Pairing with a strand edge on D-mannonate oxidoreductase

The edge of a β-strand poses a double chemical problem. Its backbone amides and carbonyls need partners in exact register, while the side chains around it must be met with the right shape and charge. On the target here, a bacterial D-mannonate oxidoreductase, that edge lay between helices bearing both greasy and acidic residues. All structures were predicted, and every verdict on binding came from computed assessments of their interfaces rather than from experiment.

The target sequence: MFNNLGTDSGSDTMNDFEVAVHFSKIGIRVNAIAPGFLVTAQNAALLKNPDGTLTDRSHKILNSTPMGRFGEPEELIGALLFLVNEDASSFINGVVFPIDGGFLAYLGV

The starting design, a 78-residue minibinder: PPPSLRSLVFIPNPADGTSIIFDSNGRIVGAFPRSESPEDRDRQFREILRRIVADLEEDGDDPESRRILKAAKRALAA

A model of the two together, with the target as the first chain:
Amino acid sequence: MFNNLGTDSGSDTMNDFEVAVHFSKIGIRVNAIAPGFLVTAQNAALLKNPDGTLTDRSHKILNSTPMGRFGEPEELIGALLFLVNEDASSFINGVVFPIDGGFLAYLGV
Amino acid sequence: PPPSLRSLVFIPNPADGTSIIFDSNGRIVGAFPRSESPEDRDRQFREILRRIVADLEEDGDDPESRRILKAAKRALAA
């Protein structure tokens, strides 16, 4: 499911504040995490050439990611636990939380 | 302490618009494609609500979970 996430998608349903509004009426907060480019089991073989060097695609991604590396899926867990924790995030509703190594901030330059 | 089912987190796949939805316990409650109409969106909301009701009927004995369960059932009946 999460294969090379973090490109700009523009999906209405992914960032649909209508979902948060509807669920708020029953007392449920709804937020989103927008992952950057992650290394997964499914995509690991696509990030490097057979000789171990980075593919051209990998270089383009890293050149646009200020932290200069791919993320790991485990790096989403902290934000997930924060956003679901009522004691920590009770007034946070309808936010899109990027975890992208700075990718979006770089694009705004 | 175990959190109530008061939060959902969507993690979208930008390639196809499908979102994985996590509940307060970190469990996957579903994967939903991009809706194509208001009717699709309503159907998806109702399916999510049904899964929340099932979870709360199984695990939701605290007063806050009972309030959410009642509100969710009312929303499904409408």

The binder's first strand, from Arg6 onward, paired with the target's Arg29, Asn31 and Ile33, while its two helices covered the target's Val19, Phe23, Ile26 and Ile28. A script chose the mutations, and each mutant was made from and compared with the best design so far, called the parent sequence.

Mutant 1. Following Leu5Phe, predicted binding to the target was enhanced. This position sat in the loop just before the binder's first strand. The leucine had only grazed the target's Ile28, and the phenylalanine did the same. A larger nonpolar side chain was a reasonable match for that greasy neighbour, but the contacts did not explain the gain. Phe5 was carried forward.

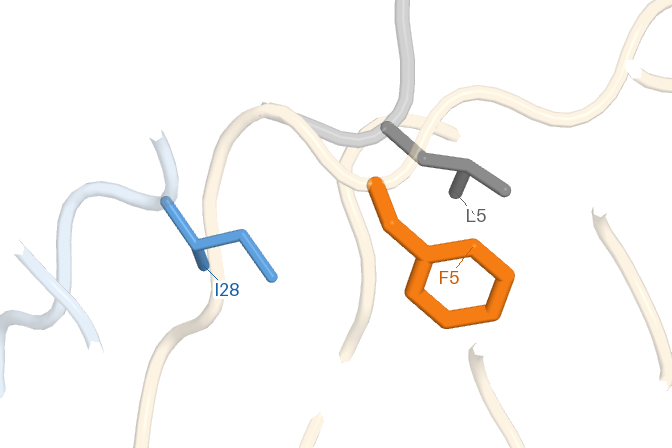
Leu5Phe beside the target's Ile28, with the old side chain in gray, the new one in orange and target residues in blue. In every panel, a dashed line is a polar contact in that particular model; the discussion ignores those that don't recur across predictions.

Mutant 2. The Ser7Asp/Ala71Leu variant was predicted to be a far weaker binder than the parent sequence. Ser7, in the first strand, had rested against the target's Arg29, and Ala71, in the second helix, against its Ile26. The mutant had no reliable modelled pose. A carboxylate may have been costly to bury beside the paired strands, or leucine may have crowded Ile26; the two effects could not be separated.

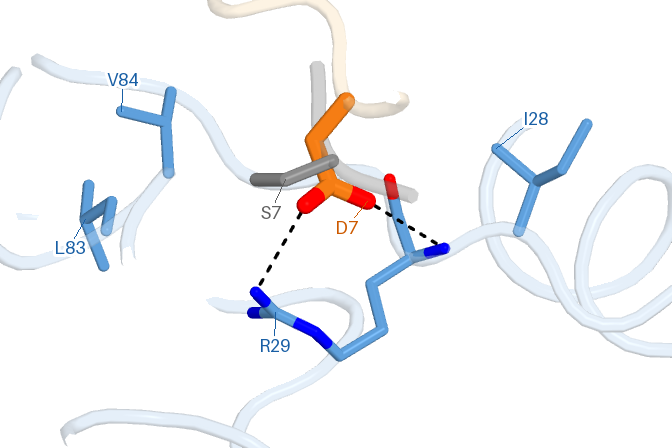
Ser7Asp with the target's Ile28, Arg29, Leu83 and Val84.

Mutant 3. Swapped into the parent sequence, Ser7Gly/Ile52Val impaired computed binding. Both mutations removed atoms from the interface: Ser7 had touched the target's Arg29, and Ile52, in the first helix, had leaned on the target's Ile28. The mutant could not be placed with confidence. Glycine tends to loosen a strand and valine has less reach than isoleucine, so either might have contributed.

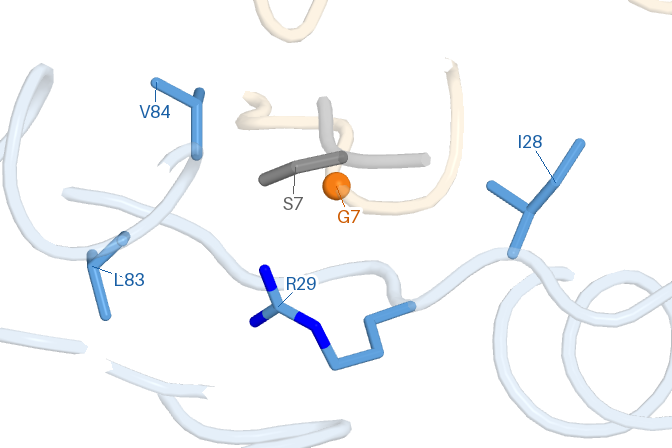
Ser7Gly near the target's Ile28, Arg29, Leu83 and Val84.

Mutant 4. The Ser7His/Arg41Lys change hurt predicted binding. Histidine put a ring where the small serine had met the target's Arg29, while lysine kept the charge of a first-helix arginine that had only brushed the target's Asp16. Again the pose was uncertain. Acidic, minimal and bulky replacements for Ser7 had now all appeared in losing mutants, suggesting that serine's size and hydroxyl suited the spot, although each came with a second mutation.

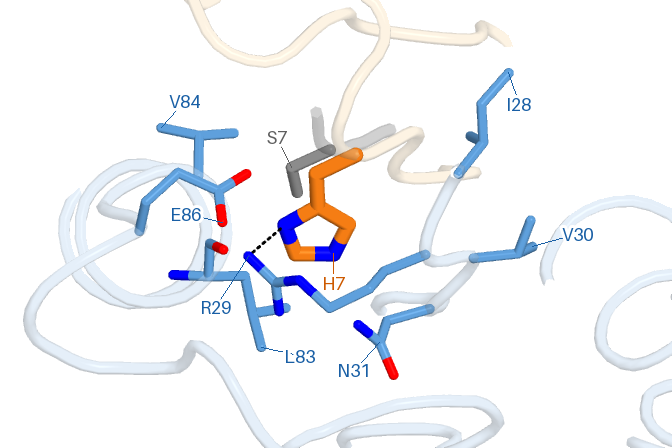
Ser7His among target residues including Arg29, Asn31, Leu83, Val84 and Glu86.

Mutant 5. With Asp23Asn/Gln44Tyr, modelled binding improved. The binder's loop residue 23 skimmed the target's Val84 both before and after. In the first helix, Gln44 had made no steady contact, whereas tyrosine just reached the target's Val19. Elsewhere, the binder's Arg6 gained a salt bridge to the target's Glu86, and its Phe10 settled against Val19. Removing a charge and adding a ring near hydrophobic residues could each have helped, and both mutations were kept.

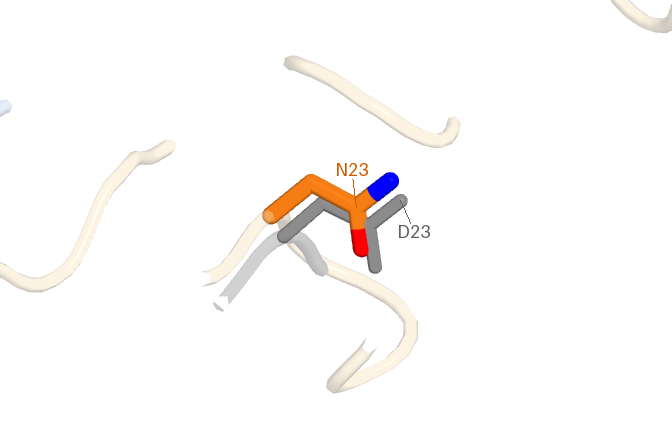
Asp23Asn on the binder, with no target residue close enough to be drawn.

Mutant 6. The Ser35Ile/Phe45Leu variant was about level with the parent sequence in predicted binding. Loop residue 35 went from scarcely touching the target's Asn15 to lying against it and forming a backbone hydrogen bond. In the first helix, Leu45 kept the phenylalanine's contacts with the target's Val19 and His22 and added Phe23. An aliphatic side chain seemed able to serve on this patch, but the extra contacts brought no clear benefit, and neither mutation was retained.

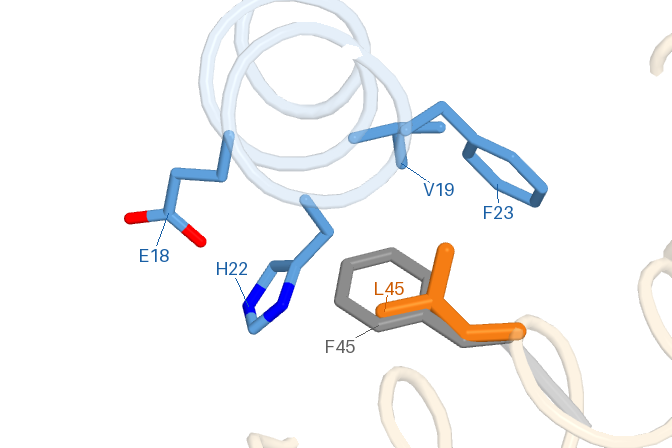
Phe45Leu facing the target's Glu18, Val19, His22 and Phe23.

Mutant 7. Introduced into the parent sequence, Ser24Trp/Val29Ile boosted computed binding. The binder's Ser24, in a loop, had lightly touched the target's Val84, and tryptophan brushed Ile28 as well. Binder residue 29, in the third strand, made no steady target contact in either form. The clearer difference was at the binder's Phe5, which now nestled against the target's Ser24, Gly27 and Ile28. The gain may therefore have been indirect, through better seating of that ring. Both mutations went forward.

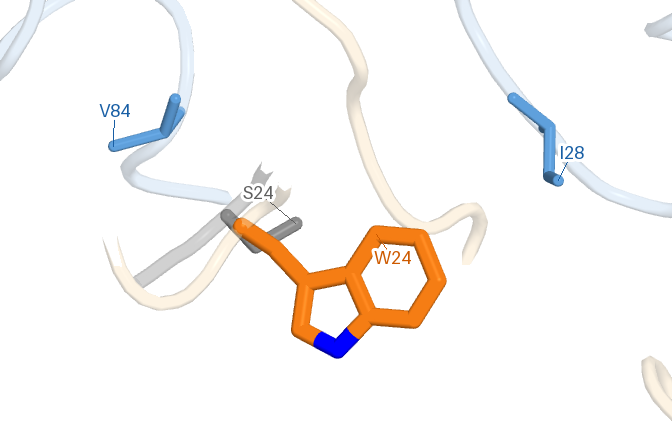
Ser24Trp alongside the target's Ile28 and Val84.

Mutant 8. The Arg6Asn change badly hurt predicted binding. At the start of the first strand, Arg6 had paired its backbone with the target's Gly27 and Arg29, and had held the target's Glu86 through both a backbone hydrogen bond and a salt bridge. With asparagine, no dependable pose emerged. This single mutation showed that the position mattered, perhaps because asparagine lacks arginine's reach and charge and is also less comfortable in a strand.

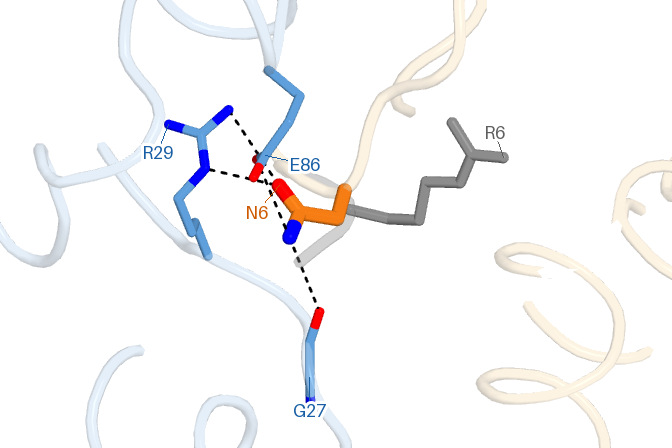
Arg6Asn with the target's Gly27, Arg29 and Glu86.

Mutant 9. Following Arg6Asp/Leu8Met, expected binding fell sharply. Aspartate put a short, negative side chain where arginine had met the target's Glu86. Leu8 had covered the target's Ile28 and Val30 while its backbone paired with Arg29 and Asn31. The mutant's position on the target was unresolved. Given the asparagine result, losing Arg6 could have been enough, so little could be concluded about methionine.

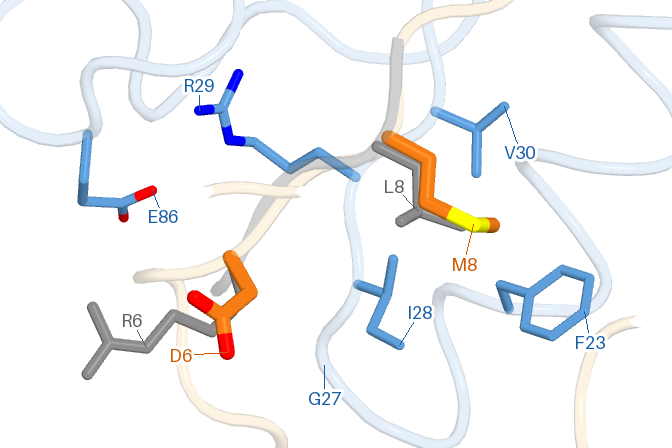
Arg6Asp/Leu8Met with the target's Phe23, Gly27, Ile28, Arg29, Val30 and Glu86.

Mutant 10. The Leu8Gln/Phe22Trp variant was modelled as a much weaker binder than the parent sequence. Glutamine brought a polar amide to the greasy site over the target's Ile28 and Val30. Tryptophan enlarged a second-strand ring that had sat against the target's Phe2 and Leu80. No convincing pose was found. Burying the amide or accommodating the indole could each have been costly.

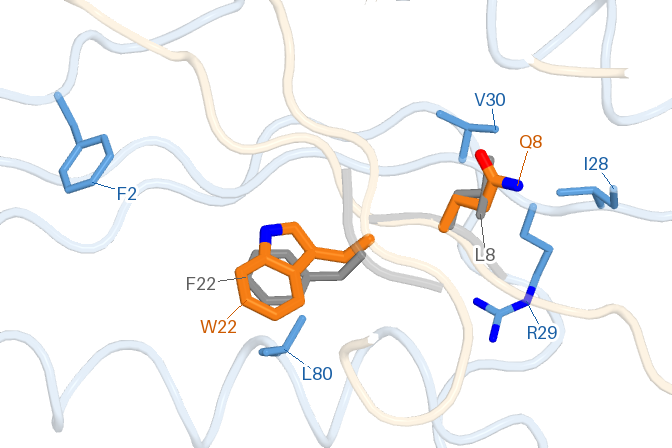
Leu8Gln/Phe22Trp with the target's Phe2, Ile28, Arg29, Val30 and Leu80.

Mutant 11. Placed in the parent sequence, Phe10Tyr impaired predicted binding. The tyrosine preserved the first strand's backbone bonds to the target's Asn31 and Ile33 and still lay on Val30 and Ala32, but it no longer touched Val19. Since the only chemical difference was a hydroxyl, this largely nonpolar site probably disliked the added polarity or length.

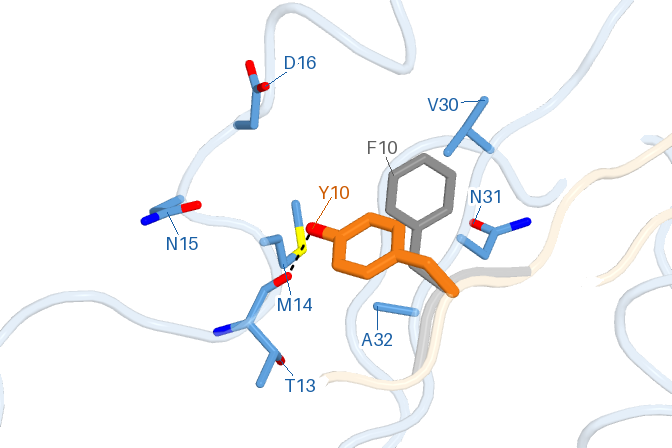
Phe10Tyr among target residues including Asn15, Asp16, Val30, Asn31 and Ala32.

Mutant 12. The Phe10Leu/Ala71Ser change was roughly neutral for computed binding. Leu10 kept the strand pairing and the contacts with the target's Val30 and Ala32, and Ser71 touched the target's Ile26 as alanine had. Like tyrosine, leucine gave up the target's Val19, though here the binder's Tyr44 moved onto it. Position 10 thus seemed to need nonpolar character more than a ring. The parent sequence stayed as it was.

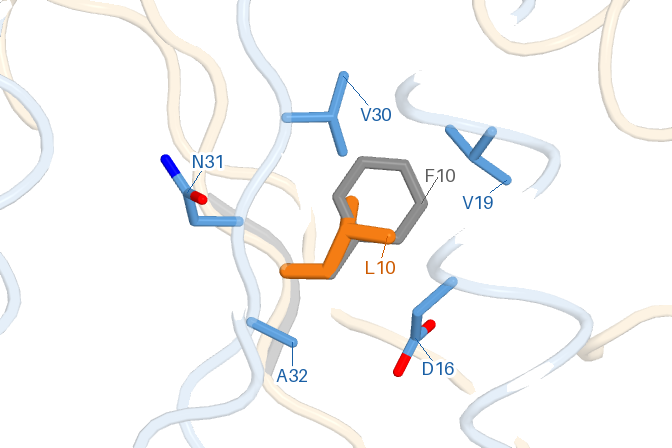
Phe10Leu near the target's Asp16, Val19, Val30, Asn31 and Ala32.

Mutant 13. After Glu36Ser/Ile68Leu, predicted binding rose. Glu36, in a loop, had made no steady contact, while serine came just within reach of the target's Ser11 and Asp12. In the second helix, Leu68 rested on the target's Ile28 as isoleucine had, and the binder's Ser4 gained a hydrogen bond to the target's Glu86. Less negative charge near Asp12 and leucine's better helix propensity were both plausible reasons. The pair was carried forward.

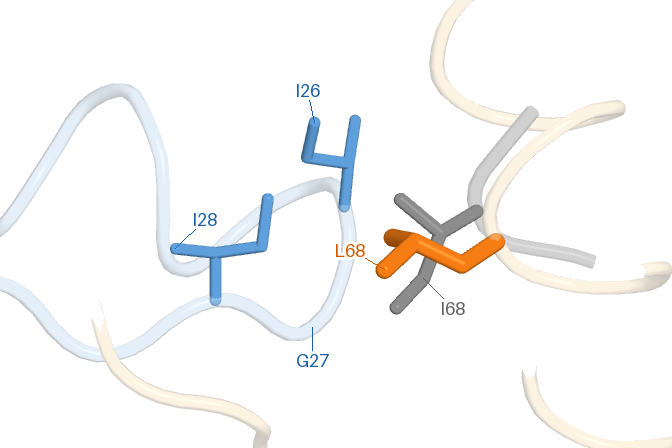
Ile68Leu beside the target's Ile26, Gly27 and Ile28.

Mutant 14. The Phe32Leu variant was predicted to be a stronger binder than the parent sequence. Neither side chain at this third-strand position steadily touched the target, so the effect was presumably relayed through the binder's fold. Its Val9 gained contact with the target's Val84, and its Tyr44 with the target's Val19. Meanwhile Phe10 left Val19, and Arg6 lost its salt bridge to Glu86, so neither of those contacts appeared essential. Leu32 was kept.

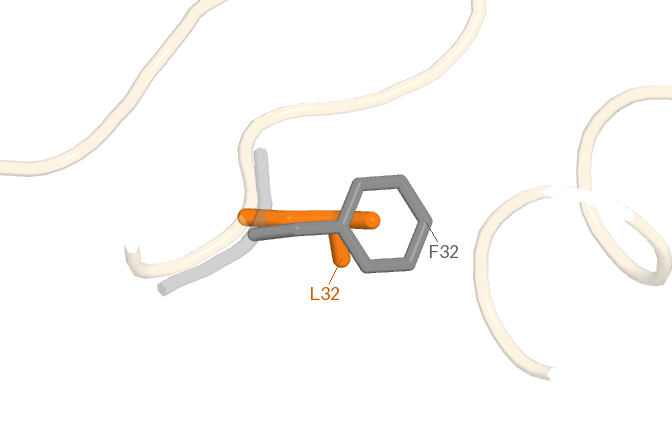
Phe32Leu on the binder, with no target residue near enough to be shown.

Mutant 15. Swapped into the parent sequence, Phe5Leu/Phe10Glu severely impaired modelled binding. Phe5 had by then spread across the target's Ser24, Gly27, Ile28 and Arg29, and Phe10 had covered its Val30 and Ala32. The mutant yielded no trustworthy pose. Leucine had been workable at position 5 in the starting design, making a charge in the nonpolar site at position 10 the likelier cause, though this was not tested alone.

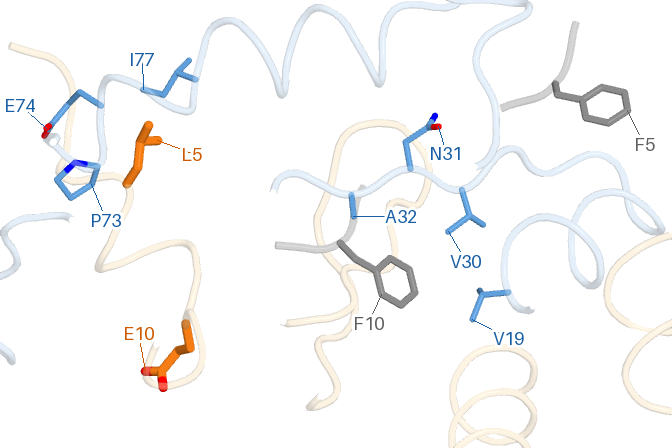
Phe5Leu/Phe10Glu laid onto the earlier design's pose, with target residues including Val19, Val30, Asn31 and Ala32.

Mutant 16. The Pro12Lys change made little difference to predicted binding. Proline, at the end of the first strand, had rested on the target's Pro35. Lysine instead formed a salt bridge with the target's Asp16, touched Ala32 and Ala34, and made a backbone hydrogen bond with Ile33. The binder's Ile11 and Ile20 also reached the target's Phe2. The cost of giving up proline's rigidity may have offset these gains, and the mutation was not kept.

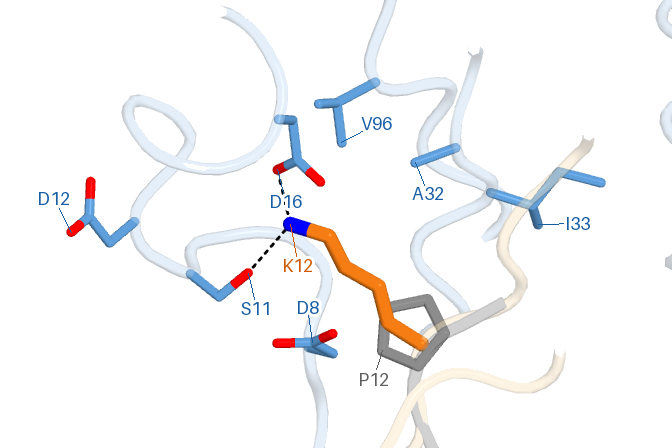
Pro12Lys with target residues including Asp12, Asp16, Ala32 and Ile33.

The best design overall was mutant 14, carrying Leu5Phe/Asp23Asn/Ser24Trp/Val29Ile/Phe32Leu/Glu36Ser/Gln44Tyr/Ile68Leu. Its interface was modelled with confidence, and its predicted binding was far better than that of the starting design.

Its sequence: PPPSFRSLVFIPNPADGTSIIFNWNGRIIGALPRSSSPEDRDRYFREILRRIVADLEEDGDDPESRRLLKAAKRALAA

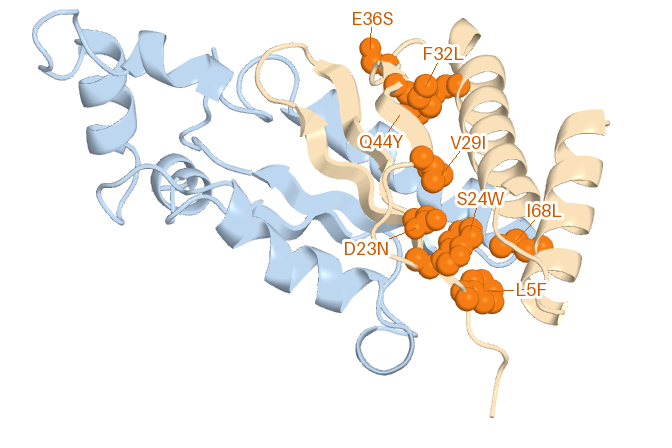
The whole final complex, with the target in pale blue, the binder in pale orange and side chains that differ from the start as orange spheres.

For this target, the predictions favored a binder strand paired along the target's Gly27 to Ile33. On that binder segment they favored phenylalanine at position 5, arginine at 6 near the target's Glu86, and probably a small serine at 7. Nonpolar side chains followed: Leu8 and Phe10 over the target's Val30, with leucine apparently acceptable at 10, and Val9 and Ile11 against its Ile33. The binder's Val9 and Phe22 also covered the target's Leu80.

Around the strand, the favored design laid Tyr44, Phe45, Ile48, Leu49, Ile52, Leu68 and Ala71 over the target's hydrophobic Val19, Phe23, Ile26 and Ile28, while its Arg34 and Arg41 met the target's Asp12 and Glu18. Leucine was preferred to phenylalanine at binder position 32, away from the interface. The clearest things to avoid were asparagine at binder position 6 and tyrosine at 10. Paired mutations also counted, less directly, against acids at 6, 7 or 10, glycine or histidine at 7, and a polar residue at 8.